# Reading an antibody interface with a DUF2949 protein

The surface this antibody covers is made of helices and adjoining loops, with aromatic and aliphatic side chains set among polar ones. It belongs to a DUF2949 domain-containing protein from Cyanobacteriota, and the sequence shown may be just one domain.

Target: MTANRYQQLIDFLTQEVGISTESINIALKSCQQQQGPLPMILWQYGLITLEQLNEVFHWIETSFGPDETYNITINCEK

Starting antibody Fv: VH: QVQLVQSGAEVKKPGASVKVSCKASGYSITDYGIGWFRQAPGQGLEWIGDIIVLYGNTNYNEIFKGKATMTADTSTNTAYMELSSLRSEDTAVYYCSRSLQLPILEYWGQGTLVTVSS VL: DIQMTQRPDSLSASVGDRVTMSCKSSQSVPLNNDGKYRLTWYQQKPGQPPKLLIYWASTRYSGVPDRFSGSGSGTDFTFTISSLQPEDIATYYCQNGFGPTLTFGQGTKVEIK

This is the structural model for those sequences.
Amino acid sequence: MTANRYQQLIDFLTQEVGISTESINIALKSCQQQQGPLPMILWQYGLITLEQLNEVFHWIETSFGPDETYNITINCEK
Amino acid sequence: QVQLVQSGAEVKKPGASVKVSCKASGYSITDYGIGWFRQAPGQGLEWIGDIIVLYGNTNYNEIFKGKATMTADTSTNTAYMELSSLRSEDTAVYYCSRSLQLPILEYWGQGTLVTVSS
Amino acid sequence: DIQMTQRPDSLSASVGDRVTMSCKSSQSVPLNNDGKYRLTWYQQKPGQPPKLLIYWASTRYSGVPDRFSGSGSGTDFTFTISSLQPEDIATYYCQNGFGPTLTFGQGTKVEIK
């Protein structure tokens, strides 16, 4: 379940938000060290704007439910 | 008109703590990231960390983890940075800055001089 | 660790001179989604906060005069003042946003002869 949601997030980032695969890979490498949620790592690395970050969290809420948005539970530990 | 207005200069003794405020006007601090920096006398700029107020997410420079704490109060539109266990080498001008996308730092507060002396 | 090295540490030039300074990153500066380098230049006058001049290596921020420009790629970047003015006396900093870490160069101080 978590792995499927994680892949859906990656697909949204690349296909709808337009984040490059190289940028995703940069963020994924950092996630293992920082254990932060992938959208926050993308922000921290300057790979998305705050507007795009808001778009991503809105998509998470509409796709997985409002508790996921506020908990920021999708992270890179796996 | 976008402004970041910081609290006034502080003189502290070693071992004390200081809390610097950064009040935003002309926009809501929930709409932008806020970064914190310092500059020792005659030296360059050093990044302390940043905060996304809306989400409560913080990111610290490793050398400031456990020493700096960033918070915000949305009801007063004010960000805060607290340094603990002050030492003389913490003497610096401390800045807040606003960013829509890192590393672009568009607006800066006027700076807060913190002097740590015995 | 990322290191940003600026050269020279200081320079002195006459009004109207072309001024050039360099910024070298210890690692390749990352690209944004549009393929532009995430490198920023700031001006700081004594007693003032830094002022944003150039972002994405070569994009002038709104209201910045045309005499200021940036260029470069990879690890090597250049900032140019095409015709130095008296109000350009300042220290200039480059900044790299490599990951969550923001790193500044040590600065290049510009003075008028």

Numbering runs sequentially along each chain and follows no antibody scheme. The site includes target M40, W43 through E51, L53, N54 and F57, along with a patch around S20. All structures and outcomes here are computed, and none is confirmed by experiment.

Each variant is made from the best design so far, called the reference, and compared with it. The first reference is the starting antibody, which has no reliable placement on the target.

## Heavy-chain G to Y at position 33, S to Y at position 99 and L to F at position 102

What do added aromatic rings do in CDR-H1 and CDR-H3?

Result: The variant scores below the reference. Rings offer broad packing surfaces, but neither design is placed reliably, so contacts cannot explain the drop.

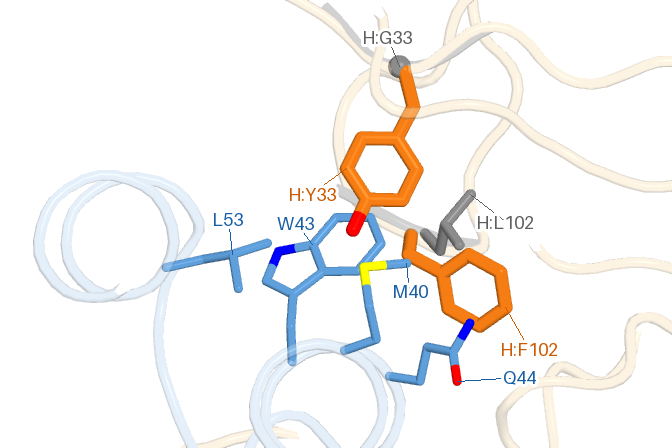
Heavy-chain L to F at position 102 and G to Y at position 33, old binder overlaid on the new pose, with old side chains gray, new ones orange and target M40, W43, Q44 and L53 blue. Each close-up shows one of several predicted models, with close polar atoms joined by dashes; the text counts only contacts that most of the models share.

## Heavy-chain L to F at position 102 and light-chain P to S at position 100

How does that phenylalanine fare alongside a more flexible residue in CDR-L3?

Result: The pair is predicted to be harmful. The pose stays uncertain, and neither mutation can be singled out.

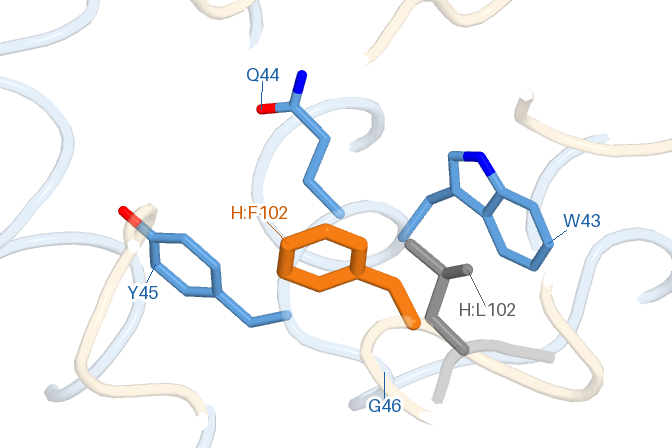
Heavy-chain L to F at position 102, beside target W43 through G46.

## Heavy-chain Y to F at position 55 and L to M at position 102

What if CDR-H2 loses a hydroxyl and a CDR-H3 side chain loses its branch?

Result: This combination also scores below the reference, with no dependable pose to show why.

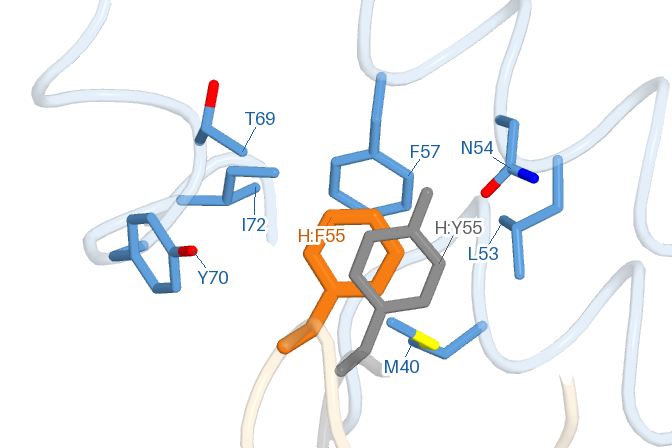
Heavy-chain Y to F at position 55, near target M40, L53, N54 and F57.

## Heavy-chain I to G at position 52

What follows from removing a CDR-H2 side chain altogether?

Result: The mutation is predicted to be damaging. Glycine gives up hydrophobic surface and loosens the backbone, but the placement is too doubtful to blame either effect.

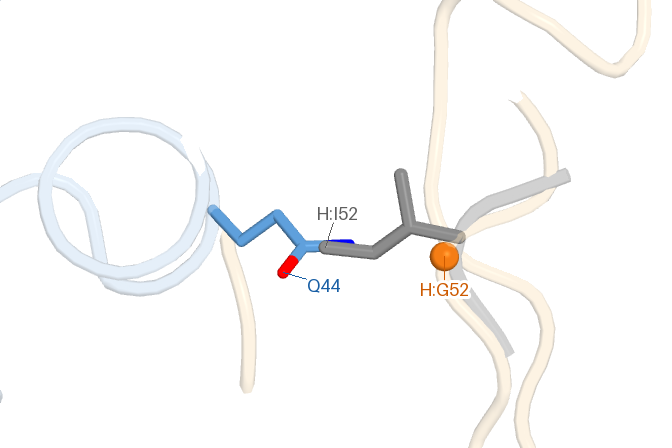
Heavy-chain I to G at position 52, near target Q44, with the old binder overlaid on the new pose.

## Heavy-chain L to K at position 54 and L to R at position 102, light-chain R to N at position 38

What happens when the heavy chain gains positive charge and the light chain sheds some?

Result: The variant scores above the reference and replaces it. A credible pose emerges, in which heavy-chain R102 rests against target W43 and Q44 and hydrogen-bonds to the Q44 backbone. Arginine plausibly suits this spot because its long stem can pack while its tip donates hydrogen bonds.

Heavy-chain K54 meets target N54, and light-chain N38 grazes target Y45. All three mutations carry forward, though this comparison cannot divide the credit.

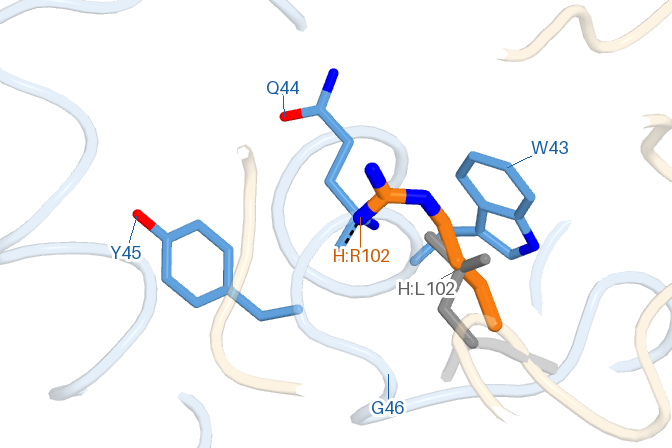
Heavy-chain L to R at position 102, beside target W43 through G46.

## Heavy-chain D to L at position 50, I to R at position 52 and N to L at position 57

How does CDR-H2 respond to a new pattern of polar and nonpolar residues?

Result: It scores far below the reference, and the pose becomes unreliable. Previously, heavy-chain D50 lay against target W43, heavy-chain N57 against target M40, and heavy-chain I52 against both of those and target L50. A charged arginine may fit that hydrophobic patch poorly, although any of the mutations could contribute.

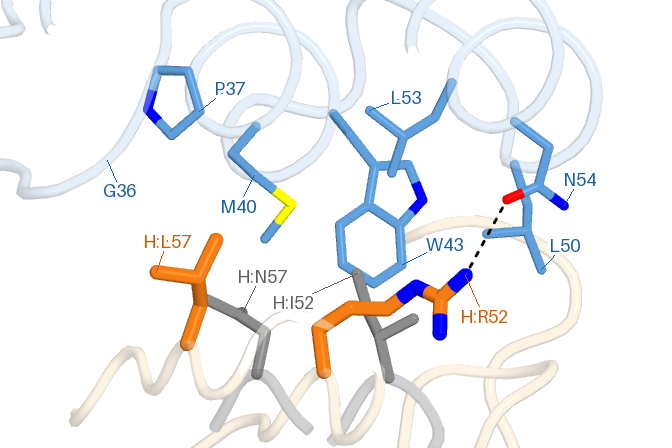
Heavy-chain I to R at position 52 and N to L at position 57, near target M40, W43 and L50.

## Heavy-chain S to T at position 28, R to H at position 102 and L to F at position 105

Can histidine stand in for arginine while two noncontacting residues grow?

Result: The set is predicted to be harmful. Heavy-chain H102 keeps the arginine's packing and backbone bond, and the other new residues make no lasting contact. The losses lie elsewhere: heavy-chain I52 leaves target L50, and hydrogen bonds disappear between heavy-chain N59 and target Q44 and between light-chain G99 and target Y45.

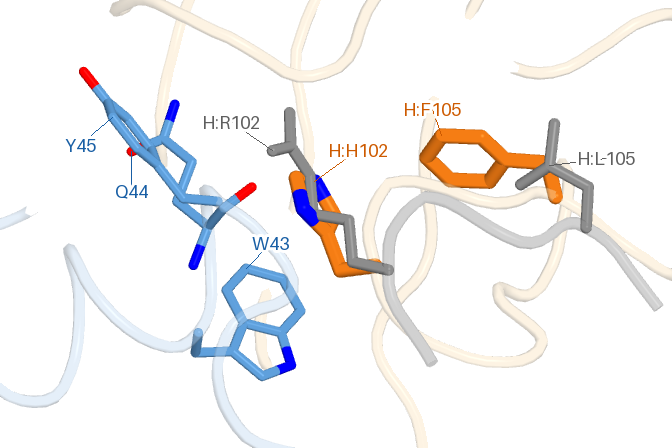
Heavy-chain R to H at position 102 and L to F at position 105, with target W43, Q44 and Y45.

## Heavy-chain I to V at position 52

Does one carbon matter at the hydrophobic patch?

Result: The mutation is predicted to be tolerated, scoring about level with the reference, which stays. Valine keeps target W43 and M40 but no longer reaches L50, suggesting that this last contact is dispensable.

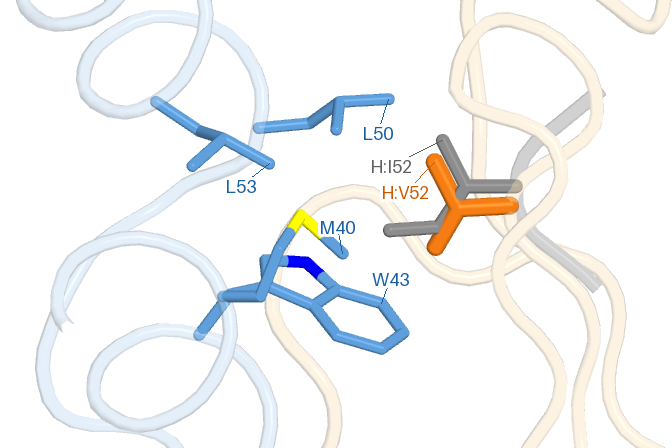
Heavy-chain I to V at position 52, among target M40, W43, L50 and L53.

## Heavy-chain D to E at position 31 and light-chain G to M at position 99

What does extra reach do in CDR-H1 and CDR-L3?

Result: The variant scores below the reference. Either acid at heavy-chain position 31 only brushes target L50. Light-chain M99 packs against target Q44 and Y45, but the glycine's backbone hydrogen bond to Y45 is gone, and heavy-chain N59 loses its hold on target Q44. The new packing may not repay what it displaces.

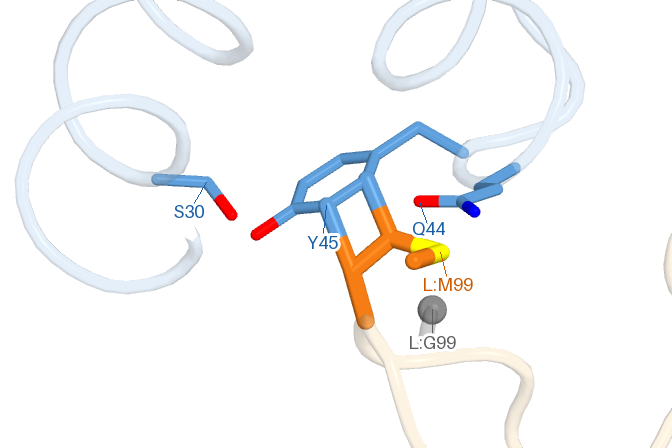
Light-chain G to M at position 99, near target S30, Q44 and Y45.

## Heavy-chain K to E at position 54 and R to K at position 102

What if one positive charge is reversed and another is carried by lysine?

Result: Together they are predicted to be damaging. Heavy-chain E54 loses target N54, while heavy-chain K102 still lies on target W43 and Q44 but lacks the backbone bond. Heavy-chain N57 gains a hydrogen bond to target Q44, and light-chain G99 loses its bond to target Y45. Either mutation could be responsible.

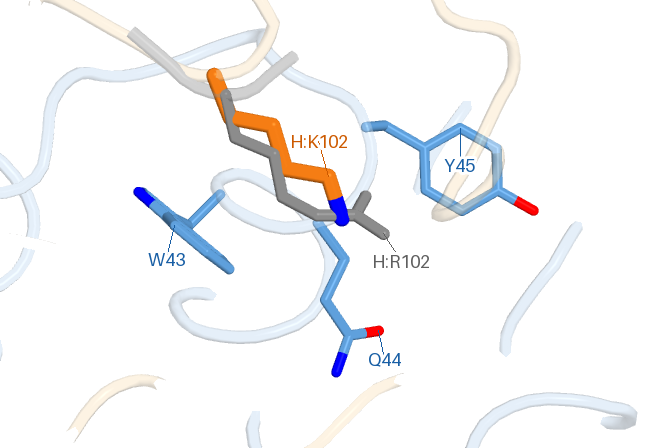
Heavy-chain R to K at position 102, beside target W43, Q44 and Y45.

## Heavy-chain P to T at position 103 and light-chain N to R at position 33

How do a freer CDR-H3 backbone and a longer CDR-L1 side chain combine?

Result: They score below the reference. Light-chain N33 hydrogen-bonds to target S20 and S23, whereas arginine bonds to the target V17 backbone, so the short amide may match the serines better. Heavy-chain position 103 loses its faint contact with target G46. Heavy-chain L100 gains a backbone bond with target L50, but light-chain G99 loses its bond to target Y45.

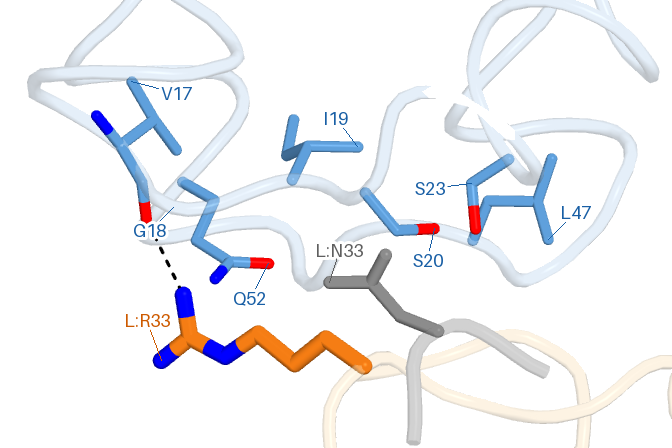
Light-chain N to R at position 33, near target V17, S20 and S23.

## Heavy-chain R to L at position 102

What happens when this position alone returns to its starting residue?

Result: The reversal is predicted to be harmful. Without the arginine's packing and backbone bond at target W43 and Q44, the antibody has no settled placement. This single mutation shows that heavy-chain R102 matters to the prediction, perhaps because it offers a side-chain hydrogen bond that leucine cannot.

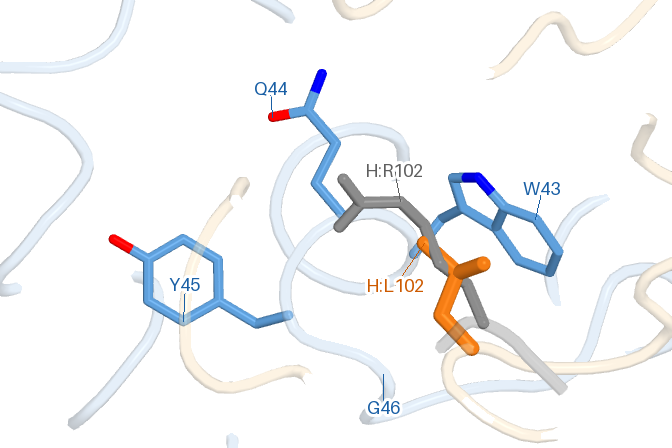
Heavy-chain R to L at position 102, beside target W43 through G46.

## Heavy-chain D to L at position 31 and R to F at position 102, light-chain L to Y at position 31

Can hydrophobic and aromatic side chains take over these sites?

Result: The variant scores far below the reference and has no trustworthy pose. In the reference, heavy-chain D31 only skims target L50, as light-chain L31 does target I26 and L47. Losing the arginine is a likely contributor, though the other mutations may add to the cost.

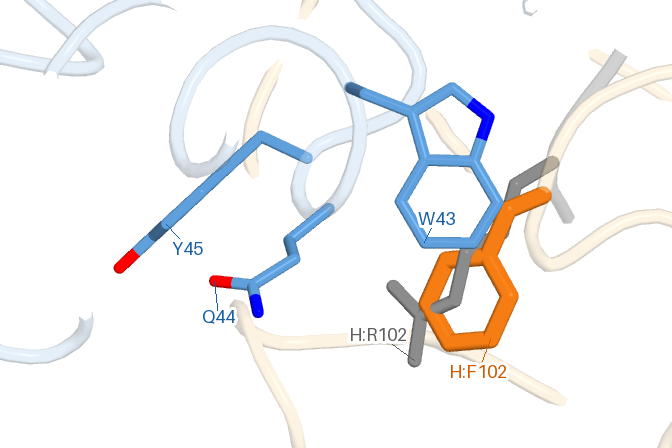
Heavy-chain R to F at position 102, beside target W43, Q44 and Y45.

## Heavy-chain Y to Q at position 55 and light-chain F to R at position 98

What comes of exchanging two rings for polar side chains?

Result: The exchange is predicted to be severely damaging, leaving the pose uncertain. Heavy-chain Y55 had covered target M40, L53 and F57 while hydrogen-bonding to N54, and light-chain F98 had leaned on target Y45. Glutamine probably cannot replace the tyrosine's broad face, but its effect is not isolated.

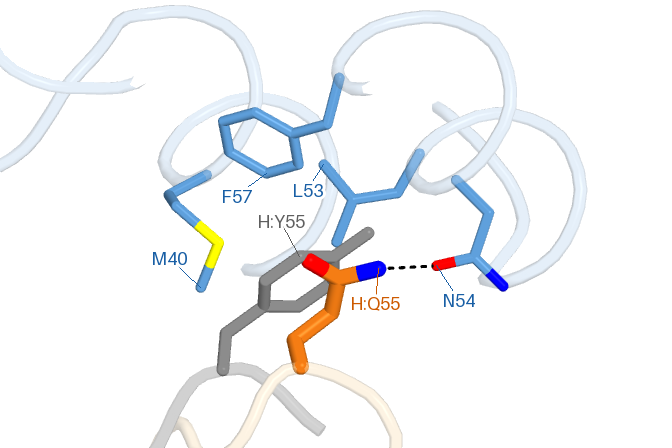
Heavy-chain Y to Q at position 55, among target M40, L53, N54 and F57.

## Heavy-chain G to D at position 56 and L to E at position 100

What do acids do at two positions with no regular target contact?

Result: The pair is predicted to be advantageous, and both enter the reference. Heavy-chain D56 stays unengaged. Heavy-chain E100 packs against target T49, pairs backbone to backbone with L50 and hydrogen-bonds to the E51 backbone, which may outweigh the nearby like charge of E51. Light-chain F98 also gains target I26, while light-chain G99 loses its bond to target Y45, so that bond appears nonessential.

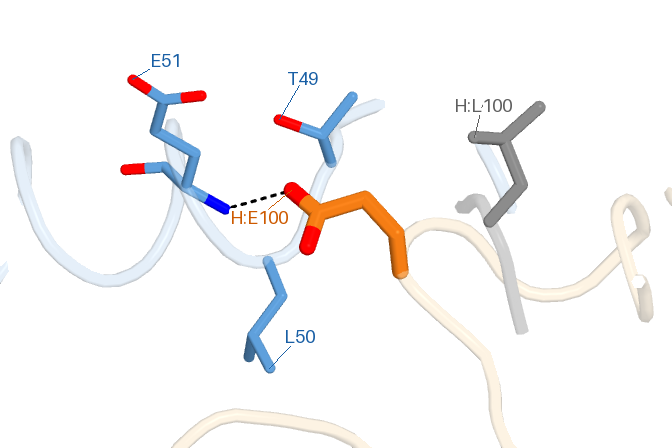
Heavy-chain L to E at position 100, by target T49, L50 and E51, with the old binder overlaid on the new pose.

## Light-chain G to L at position 97

Is there room for a side chain at this CDR-L3 glycine?

Result: Leucine is predicted to be helpful and carries forward. Glycine only grazed target Y45 and G46, whereas leucine packs against Y45, probably giving the ring a nonpolar partner.

Heavy-chain E100 adds a backbone bond to target W43 and packing on L50, and heavy-chain N57 replaces N59 in bonding to target Q44. Light-chain F98 leaves target I26, and light-chain N33 loses a bond to the target L47 backbone.

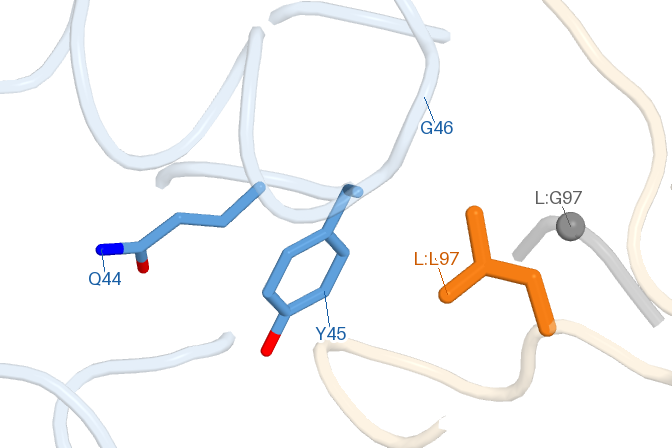
Light-chain G to L at position 97, beside target Q44, Y45 and G46.

## Heavy-chain I to G at position 52 and Y to G at position 55, light-chain G to L at position 99

What if bulk moves from CDR-H2 to CDR-L3?

Result: This variant scores far below the reference and cannot be placed with confidence. The glycines remove side chains that covered target M40, W43, L50, L53 and F57, a plausible cause. Light-chain G99 had only slight contact with target Q44 and Y45, and leucine there may also contribute.

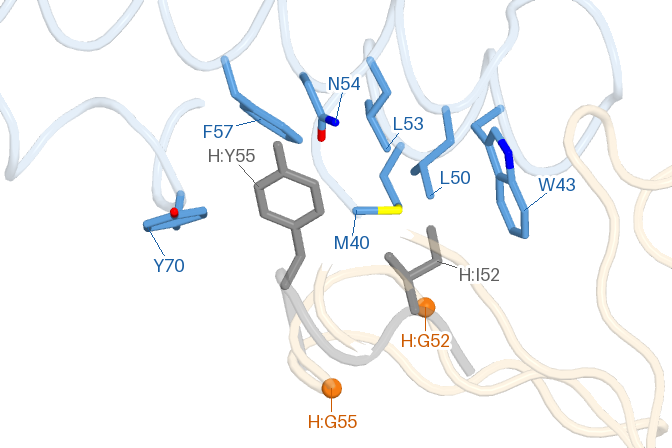
Heavy-chain Y to G at position 55 and I to G at position 52, overlaid on the earlier pose near target M40, W43, L53 and F57.

## Light-chain F to H at position 98

Does a smaller, more polar ring make a difference here?

Result: The mutation is predicted to be harmless, scoring about the same, and the reference is kept. Neither ring holds a consistent target contact now, which may explain the indifference.

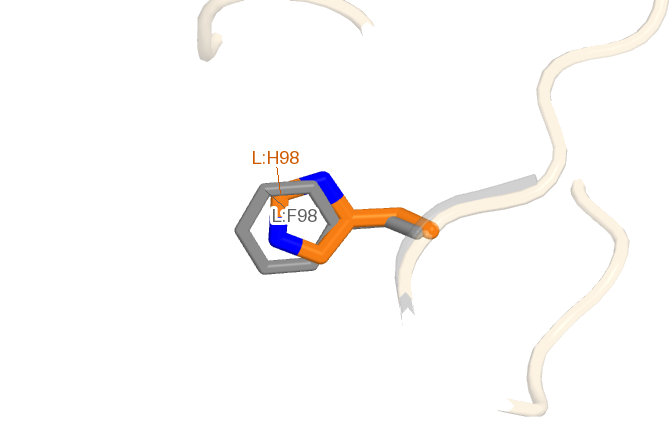
Light-chain F to H at position 98, with no target residue near enough to draw.

## What this target wants from a binder

The best design overall is: VH: QVQLVQSGAEVKKPGASVKVSCKASGYSITDYGIGWFRQAPGQGLEWIGDIIVKYDNTNYNEIFKGKATMTADTSTNTAYMELSSLRSEDTAVYYCSRSEQRPILEYWGQGTLVTVSS VL: DIQMTQRPDSLSASVGDRVTMSCKSSQSVPLNNDGKYNLTWYQQKPGQPPKLLIYWASTRYSGVPDRFSGSGSGTDFTFTISSLQPEDIATYYCQNLFGPTLTFGQGTKVEIK

It carries heavy-chain K54, D56, E100 and R102 with light-chain N38 and L97. It scores far above the start, and its predicted interface is moderately confident.

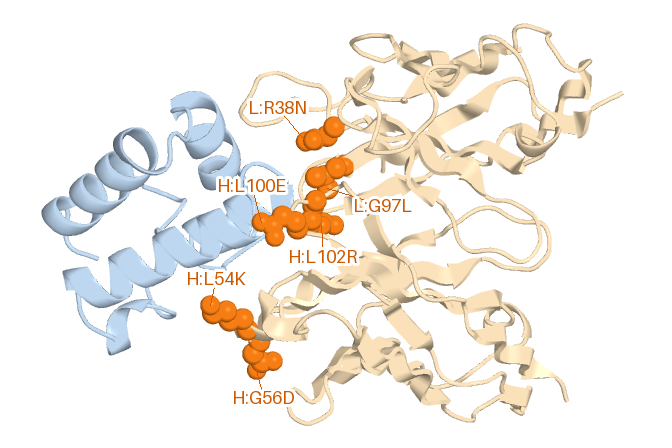
The whole final complex, target pale blue and binder pale orange, with side chains that differ from the start as orange spheres.

The predictions favor hydrophobic cover around target M40 and W43: isoleucine or valine at heavy-chain position 52, beside heavy-chain Y55, which both packs and hydrogen-bonds. They also favor nonpolar packing on target Y45, supplied by light-chain L97 and P100.

Around these contacts, they favor polar residues that reach the target backbone. Heavy-chain R102 bonds to target Q44, heavy-chain Q101 to target G46, and heavy-chain E100 to target L50 and E51, while the short amide of light-chain N33 engages the target S20 region. Of these, only the arginine is tested alone.

The predictions argue against hydrophobic replacements for heavy-chain R102 and, on evidence from combined mutations, against stripping or charging the hydrophobic contacts of CDR-H2 or enlarging light-chain N33 or G99.